A glutamate near the end of a helix, touched by both chains of the starting antibody Fv, stands out at this site on a Sel1 repeat protein from Alphaproteobacteria.

The target, possibly one domain of the protein: MAYSDTPVEPANLLGAHSLPDDLYRAGLAYATGTGTEINLVEAHKWFNLAAVRGHEDARAQRQEMAEMLTSAEVKLALQSARDWMKLAN

The starting Fv: VH: QVQLVQSGAEVKKPGSSVKVSCKASGYTFDRNSISWVRQAPGQGLEWMGRIAPLFGITNYAQKFQGRVTITADKSTSTAYMELSSLRSEDTAVYYCARRYKYSRSGYTLYYWGQGTTVTVSS VL: QSVLTQPPSASGTPGQRVTISCSGSSSNDFDDDFNWYQQLPGTAPKLLIYDNNKRPRGVPDRFSGSKSGTSASLAISGLQSEDEADYYCAARDSSIRTLVFGGGIKLTVL

The two are predicted to dock like this:
């Protein structure tokens, strides 16, 4: 699978057993456009989930995403993270 | 010790561009955003934009959108601000500044460069 | 248009307490993280207050900040001659991701 074709699939494979670093790397991929198109709403979501799971750097990167987003976009990212957590349970 | 060292003064003609550098040292460049702030003679401070070097992502004040380009070279730990289509009103001191580690906001500017004077005259 | 309004000047005498105000418009979405900067002539601004009321290391405790709604205040107790400077408030407007500075206030110590 080419990174440019399916940026969502790696994130869709993440679940309740994913390591905090896996969630963090998904955040980095969306923030930098590595293997995906840049999507800062998604980046915020994955950094948030990584931070909840105890990733040491994720809180700072989540804040950096929030500062590049509007308040409305942050609300969307927070809702998406909550929705994902329901599915992972 | 955190230090921001800017390039020297510039004299420019209207319609040209200027590119100011800001060399950073004493911290992890990639993980800390850099803002650019200017101050015209006798006037207040005006935020122009910022860059998050790790991500290469920028945001700009609406007033400068389309004329300002902020970049970062991670290999040299240097940020750049380029302002195009210069006018006499762009005569100012231009500062780079880095966020405070302990603030909640990345828009809290604690480390400041020495400033670069740009004079736009016909 | 995001605006932080400061009076253009203020004055006090040594030893007095001076309060400097900063008002945001109700039409702006300012964050709850107001900052204050001190600027001496010919120098870069210096962060004086962050997160509304916190001081960086090295800033004397006679400087204090507070916030009420969209307004912020900087109080300087025990005013000293070296406090003569320009003071700027600043806050982020979260709807447009822009840091906004107040117009600045020149404090004169008589």

H: and L: mark the binder's heavy and light chains, numbered sequentially rather than by an antibody scheme. Target residues, such as that glutamate, E67, have no prefix. All structures and binding effects here are computed and would need confirming by experiment.

What does H:L54M+H:I57L do in CDR-H2, where the leucine grazes L28, T32 and Q61 and the isoleucine rests against L40 and M68? Predicted binding is stronger, and both replacements are kept. H:M54 settles against Q61, H:L57 holds the same partners, and H:R99 gains a salt bridge to E67. Flexible methionine may fit better, but neither replacement is tested alone.

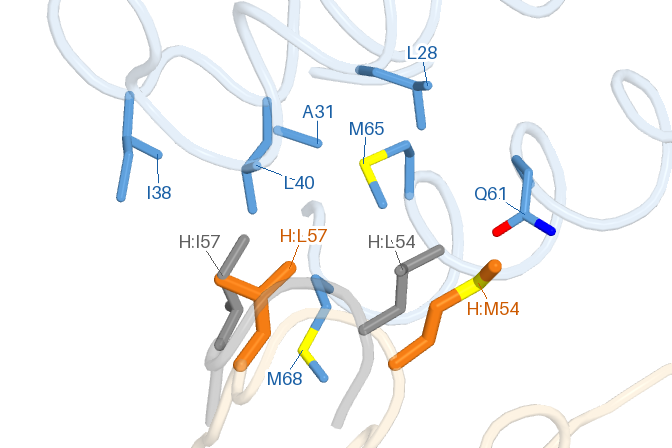
H:L54M+H:I57L near L40, Q61 and M68, with old side chains gray, new ones orange and target residues blue. In every panel, a dashed line is a polar contact in that particular model; the discussion ignores those that don't recur across predictions.

H:L57 covers L40 and M68, the H:G106 backbone hydrogen-bonds to E67, L:R92 bonds to the backbone of E67 and L69, and L:S95 brushes T70. How does H:L57N+H:G106Y+L:R92S+L:S95Y fare? Predicted affinity is far lower. No reliable binding arrangement emerges, so contacts cannot explain the drop.

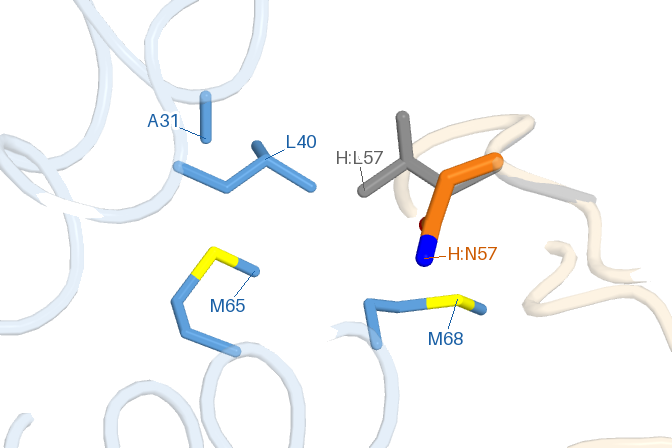
H:L57N laid onto the earlier pose, beside L40, M65 and M68.

What about H:G106P+L:R92N, which alters just the two of those residues that bond to E67? The predicted effect is negative. Proline leans on E67 without the hydrogen bond, and asparagine makes no lasting contact. Proline's lack of a backbone NH and asparagine's shorter reach could each contribute.

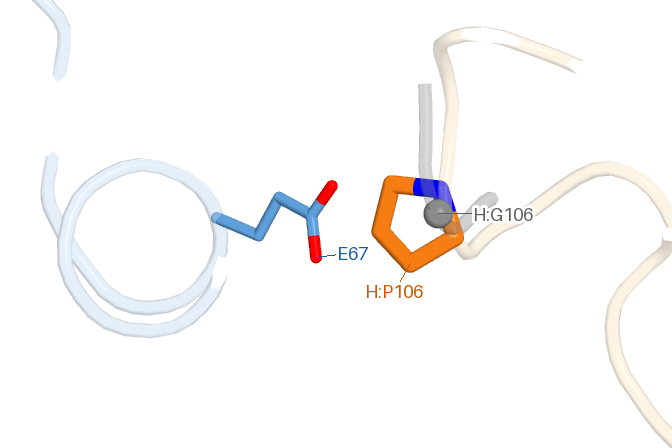
H:G106P beside E67.

H:F55 lies against L28, A31, T32, Q61 and M65, while L:D29 and L:S94 hydrogen-bond to S71 and L:R92 holds the target backbone. What follows from H:F55M+L:D29F+L:R92S+L:S94T? Predicted binding is weaker. Methionine keeps only L28 and Q61, and the light-chain positions lose their hydrogen bonds. Either loss may be responsible.

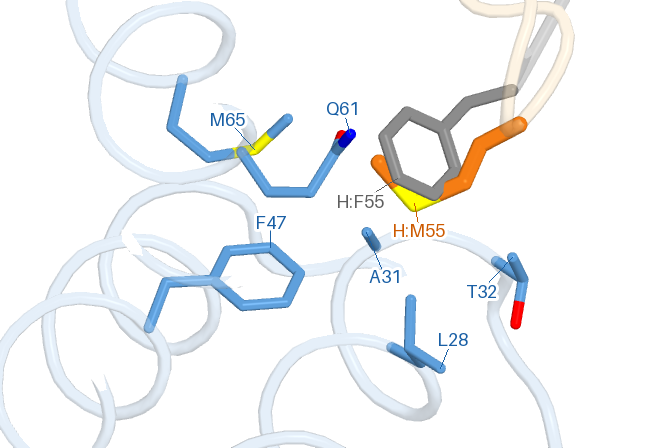
H:F55M among L28, A31, T32, F47, Q61 and M65.

Does L:S94Q+L:S95Y matter, given that the first serine bonds to S71 and the second skims T70? Predicted affinity is about the same, and the pair is not kept. Glutamine touches S71 and bonds to it backbone to backbone, L:D29 loses its own bond there, and tyrosine still only skims T70. Gains and losses may cancel.

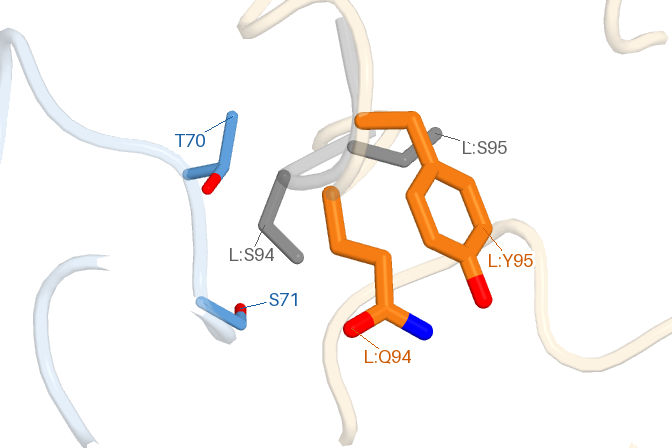
L:S94Q+L:S95Y beside T70 and S71.

How about H:T28D+H:M54R+H:L57I+L:P56L, where H:M54 meets Q61, H:L57 meets L40 and M68, and the others have no stable partner? Predicted binding is essentially unchanged, so the best design so far stands. Arginine bonds to Y24 and pairs with D57, while isoleucine covers what leucine did. The cost of taking polar groups out of water may offset the new bonds.

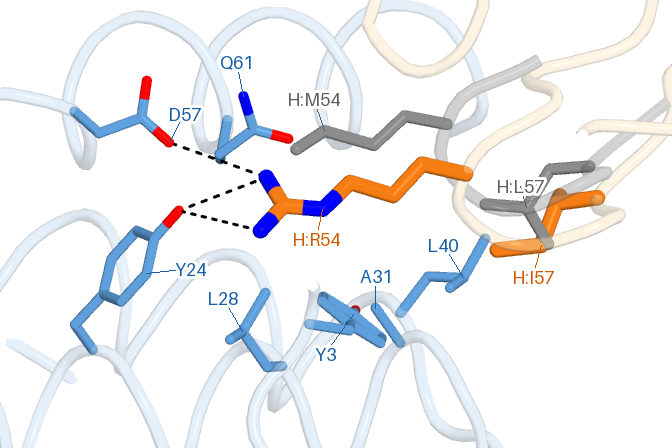
H:M54R+H:L57I near Y24, L40, D57 and Q61.

H:F55 fills the patch around A31, H:G106 bonds to E67, L:S95 brushes T70, and L:R97 lies along M68, L69 and T70 while pairing with E73. What does H:F55I+H:G106R+L:S95D+L:R97L bring? This candidate has lower predicted affinity. H:R106 engages Q63, E64 and E67, but isoleucine hardly reaches the patch, leucine gives up T70 and E73, and H:R50 and H:R99 lose their salt bridges to E67. The losses seem to outweigh the gains.

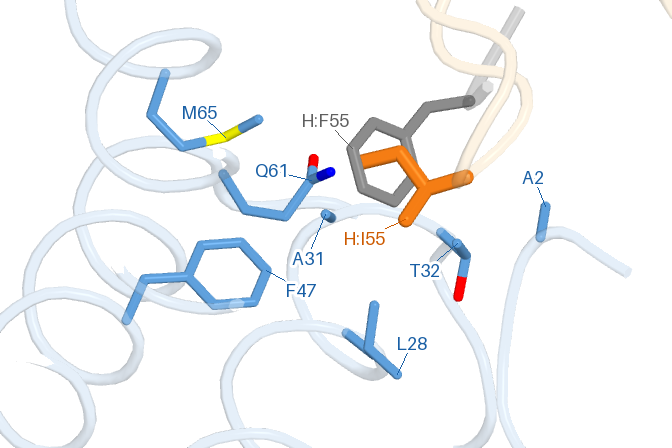
H:F55I facing L28, A31, T32, F47 and M65.

What happens with H:G106L alone, at the glycine whose backbone bonds to E67? The predicted effect is positive, and leucine is carried forward. The binder shifts, H:L106 presses against Q63 and E64, and H:A52 and H:F55 also meet E64, although some contacts lapse. Glutamine and glutamate have nonpolar carbon stems, which leucine probably covers as glycine cannot.

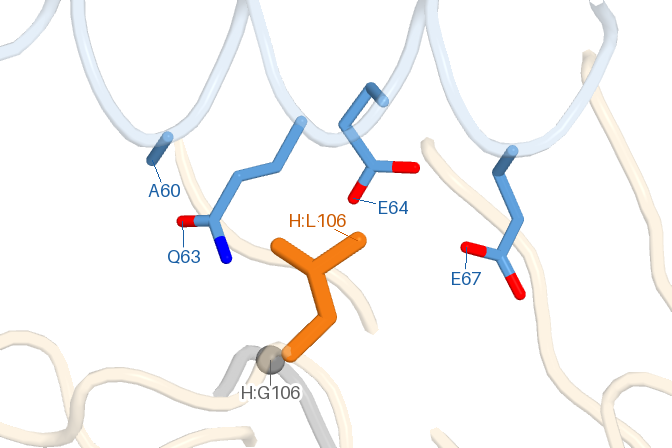
H:G106L near Q63, E64 and E67, with the old binder laid onto the new pose.

Next door, H:Y107 both rests on E67 and hydrogen-bonds to it. How does H:Y107M compare? Predicted binding weakens. Methionine still touches E67 but makes no bond, and the binder moves, taking H:A52 and H:F55 off E64. In this setting, tyrosine may help position the binder.

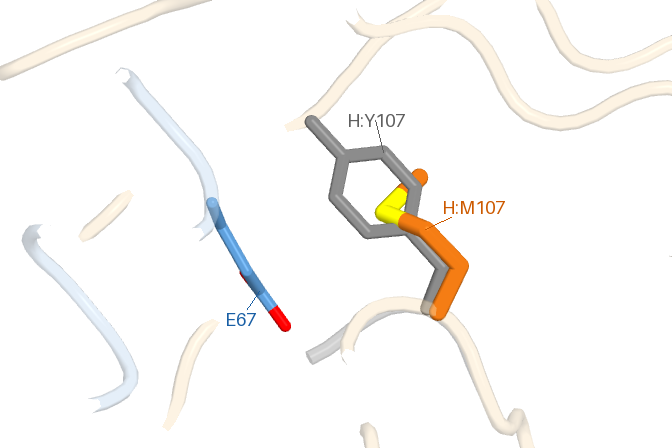
H:Y107M beside E67, with the old binder laid onto the new pose.

H:R31 pairs with D57 and bonds to Q61, H:S33 grazes E64, H:R50 forms a salt bridge with E64, and H:L57 touches M68. Where does H:R31W+H:S33A+H:R50W+H:L57T lead? The predicted effect is strongly negative. There is no trustworthy pose to inspect, though exchanging arginines for bulky, neutral tryptophans plausibly suits an acidic surface poorly.

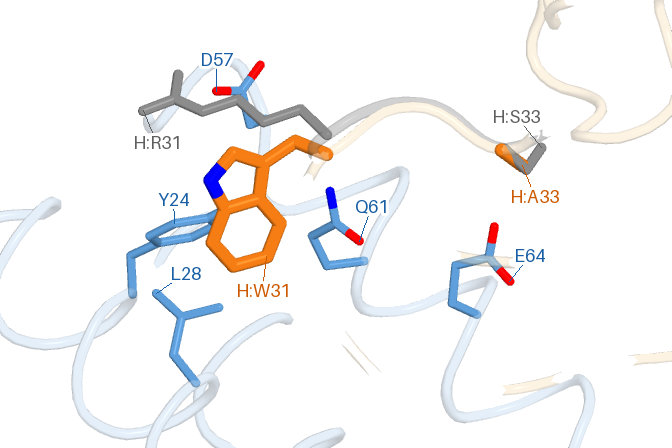
H:R31W+H:S33A laid onto the earlier pose, near D57, Q61 and E64.

And H:R31S+H:Y107M, changing the arginine on D57 and Q61 and the tyrosine on E67? Predicted affinity is lower. Serine finds no steady partner, and methionine scarcely reaches E67. The lost polar bonds apparently go uncompensated.

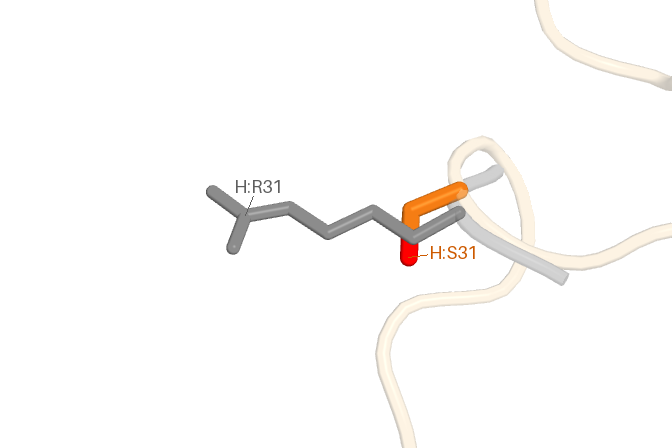
H:R31S, with the old binder laid onto the new pose and no target residue near enough to draw.

What if those same replacements are joined by two at CDR-H1 positions with no stable contact, giving H:D30T+H:R31S+H:N32Y+H:Y107M? Predicted binding is stronger than for the best design so far, and all four are kept. The binder shifts, the H:T30 backbone bonds to Q61, and the H:M107 backbone bonds to E67. H:S31 and H:Y32 touch the target only lightly, but H:S33 now bonds to E64 and E67. Only H:D30T+H:N32Y separates this candidate from the previous one, so that pair makes the difference, perhaps by reseating the loop or removing a negative charge near an acidic helix.

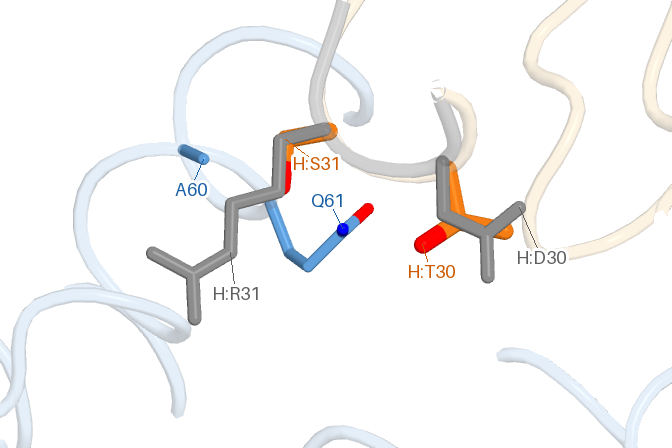
H:D30T+H:R31S near A60 and Q61, with the old binder laid onto the new pose.

Now H:T30 holds Q61, H:R104 brushes Q63, H:M107 holds E67, and L:D33 has no steady partner. What comes of H:T30S+H:R104T+H:M107S+L:D33N? Predicted affinity is much lower. None of the new residues keeps a stable contact, and H:R50 loses its salt bridges to E64 and E67. The smaller side chains may seat the loops less securely.

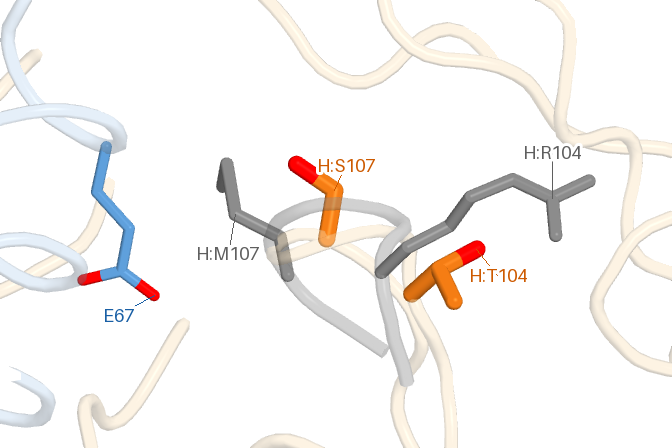
H:R104T+H:M107S near E67.

H:R99 bonds to the A60 backbone, lies against Q63 and pairs with E64. How does H:R99G+H:M107S do, which also replaces the methionine on E67? Predicted binding is far weaker. Glycine loses all those contacts, and although serine bonds to E67, H:R50 loses its salt bridge there. Lost charge and lost packing are both plausible causes.

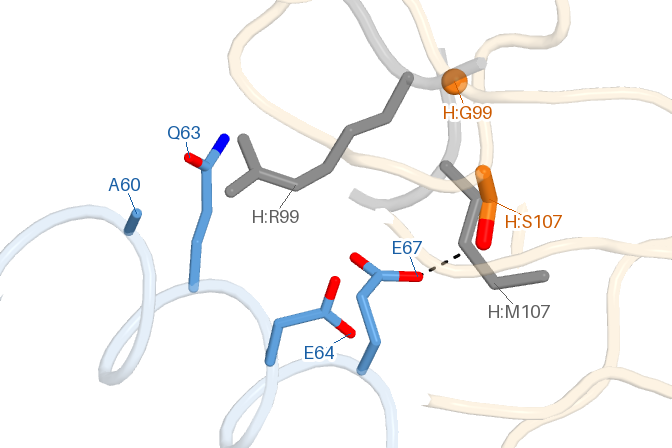
H:R99G+H:M107S beside A60, Q63, E64 and E67.

H:T30 bonds to Q61, L:R92 to the backbone of A66, E67 and L69, and L:S94 to S71, while L:S95 skims T70. What is the result of H:T30A+L:R92L+L:S94R+L:S95G? The predicted effect is large and negative. Alanine and leucine lose hold of the target, while L:R94 bonds to S71 and the A66 backbone. An arginine two positions along seems not to substitute for L:R92, though the other replacements may share the blame.

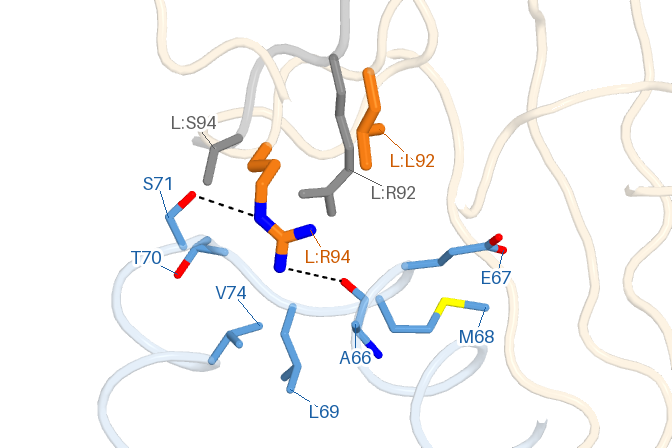
L:R92L+L:S94R near A66, E67, L69 and S71.

H:L106 now sits against Q63, A66 and E67. What does restoring glycine with H:L106G do? Predicted affinity is lower. Glycine only grazes Q63 and E67, and H:M107 loses its backbone bond to E67. This single reversal supports the idea that leucine helps by covering the helix.

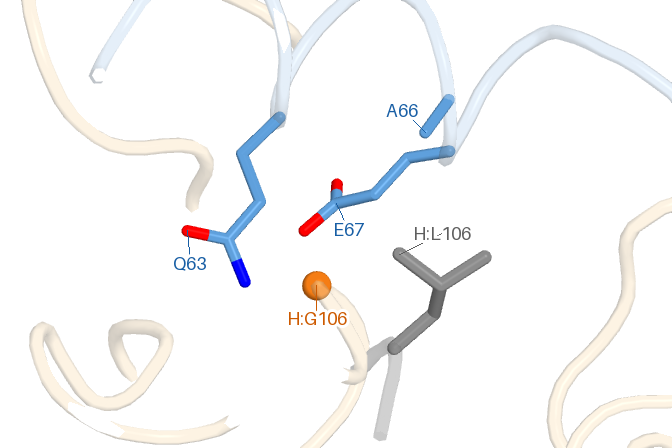
H:L106G beside Q63, A66 and E67.

The best design overall carries H:D30T+H:R31S+H:N32Y+H:L54M+H:I57L+H:G106L+H:Y107M. Its predicted binding is far stronger than that of the starting Fv, with moderate confidence in the modelled interface.

Its sequence: VH: QVQLVQSGAEVKKPGSSVKVSCKASGYTFTSYSISWVRQAPGQGLEWMGRIAPMFGLTNYAQKFQGRVTITADKSTSTAYMELSSLRSEDTAVYYCARRYKYSRSLMTLYYWGQGTTVTVSS VL: QSVLTQPPSASGTPGQRVTISCSGSSSNDFDDDFNWYQQLPGTAPKLLIYDNNKRPRGVPDRFSGSKSGTSASLAISGLQSEDEADYYCAARDSSIRTLVFGGGIKLTVL

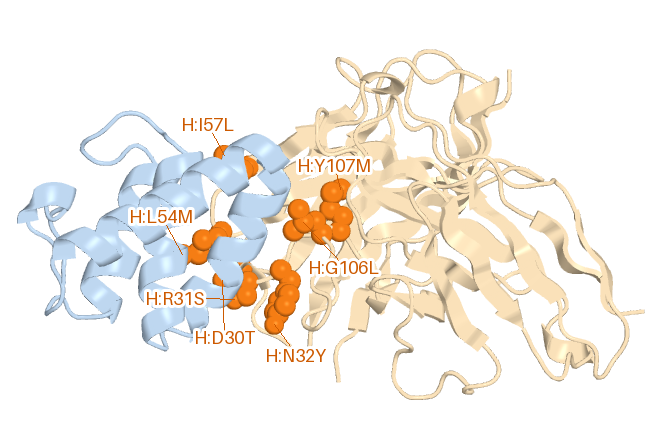
The final complex, with the target pale blue, the binder pale orange and side chains that differ from the start as orange spheres.

The predictions favor a binder that meets the acidic helix around E64 and E67 with both positive charge and nonpolar cover. The clearest evidence is for leucine at H:106, which beats glycine in both directions. Arginines at H:50 and H:99 supply the salt bridges, L:R92 bonds to the backbone at the helix end, and L:R97 lies along M68 to T70. Alongside them, the predictions favor an aromatic ring at H:55 for the patch around A31 and M65, and leucine or isoleucine at H:57 for L40 and M68. H:T30 and H:Y32 help as a pair, and methionine at H:107 comes out ahead only in their company.

The predictions argue against removing those arginines, replacing H:F55 with a nonaromatic side chain, or shrinking H:107 to serine, although each of these warnings rests on candidates with several replacements.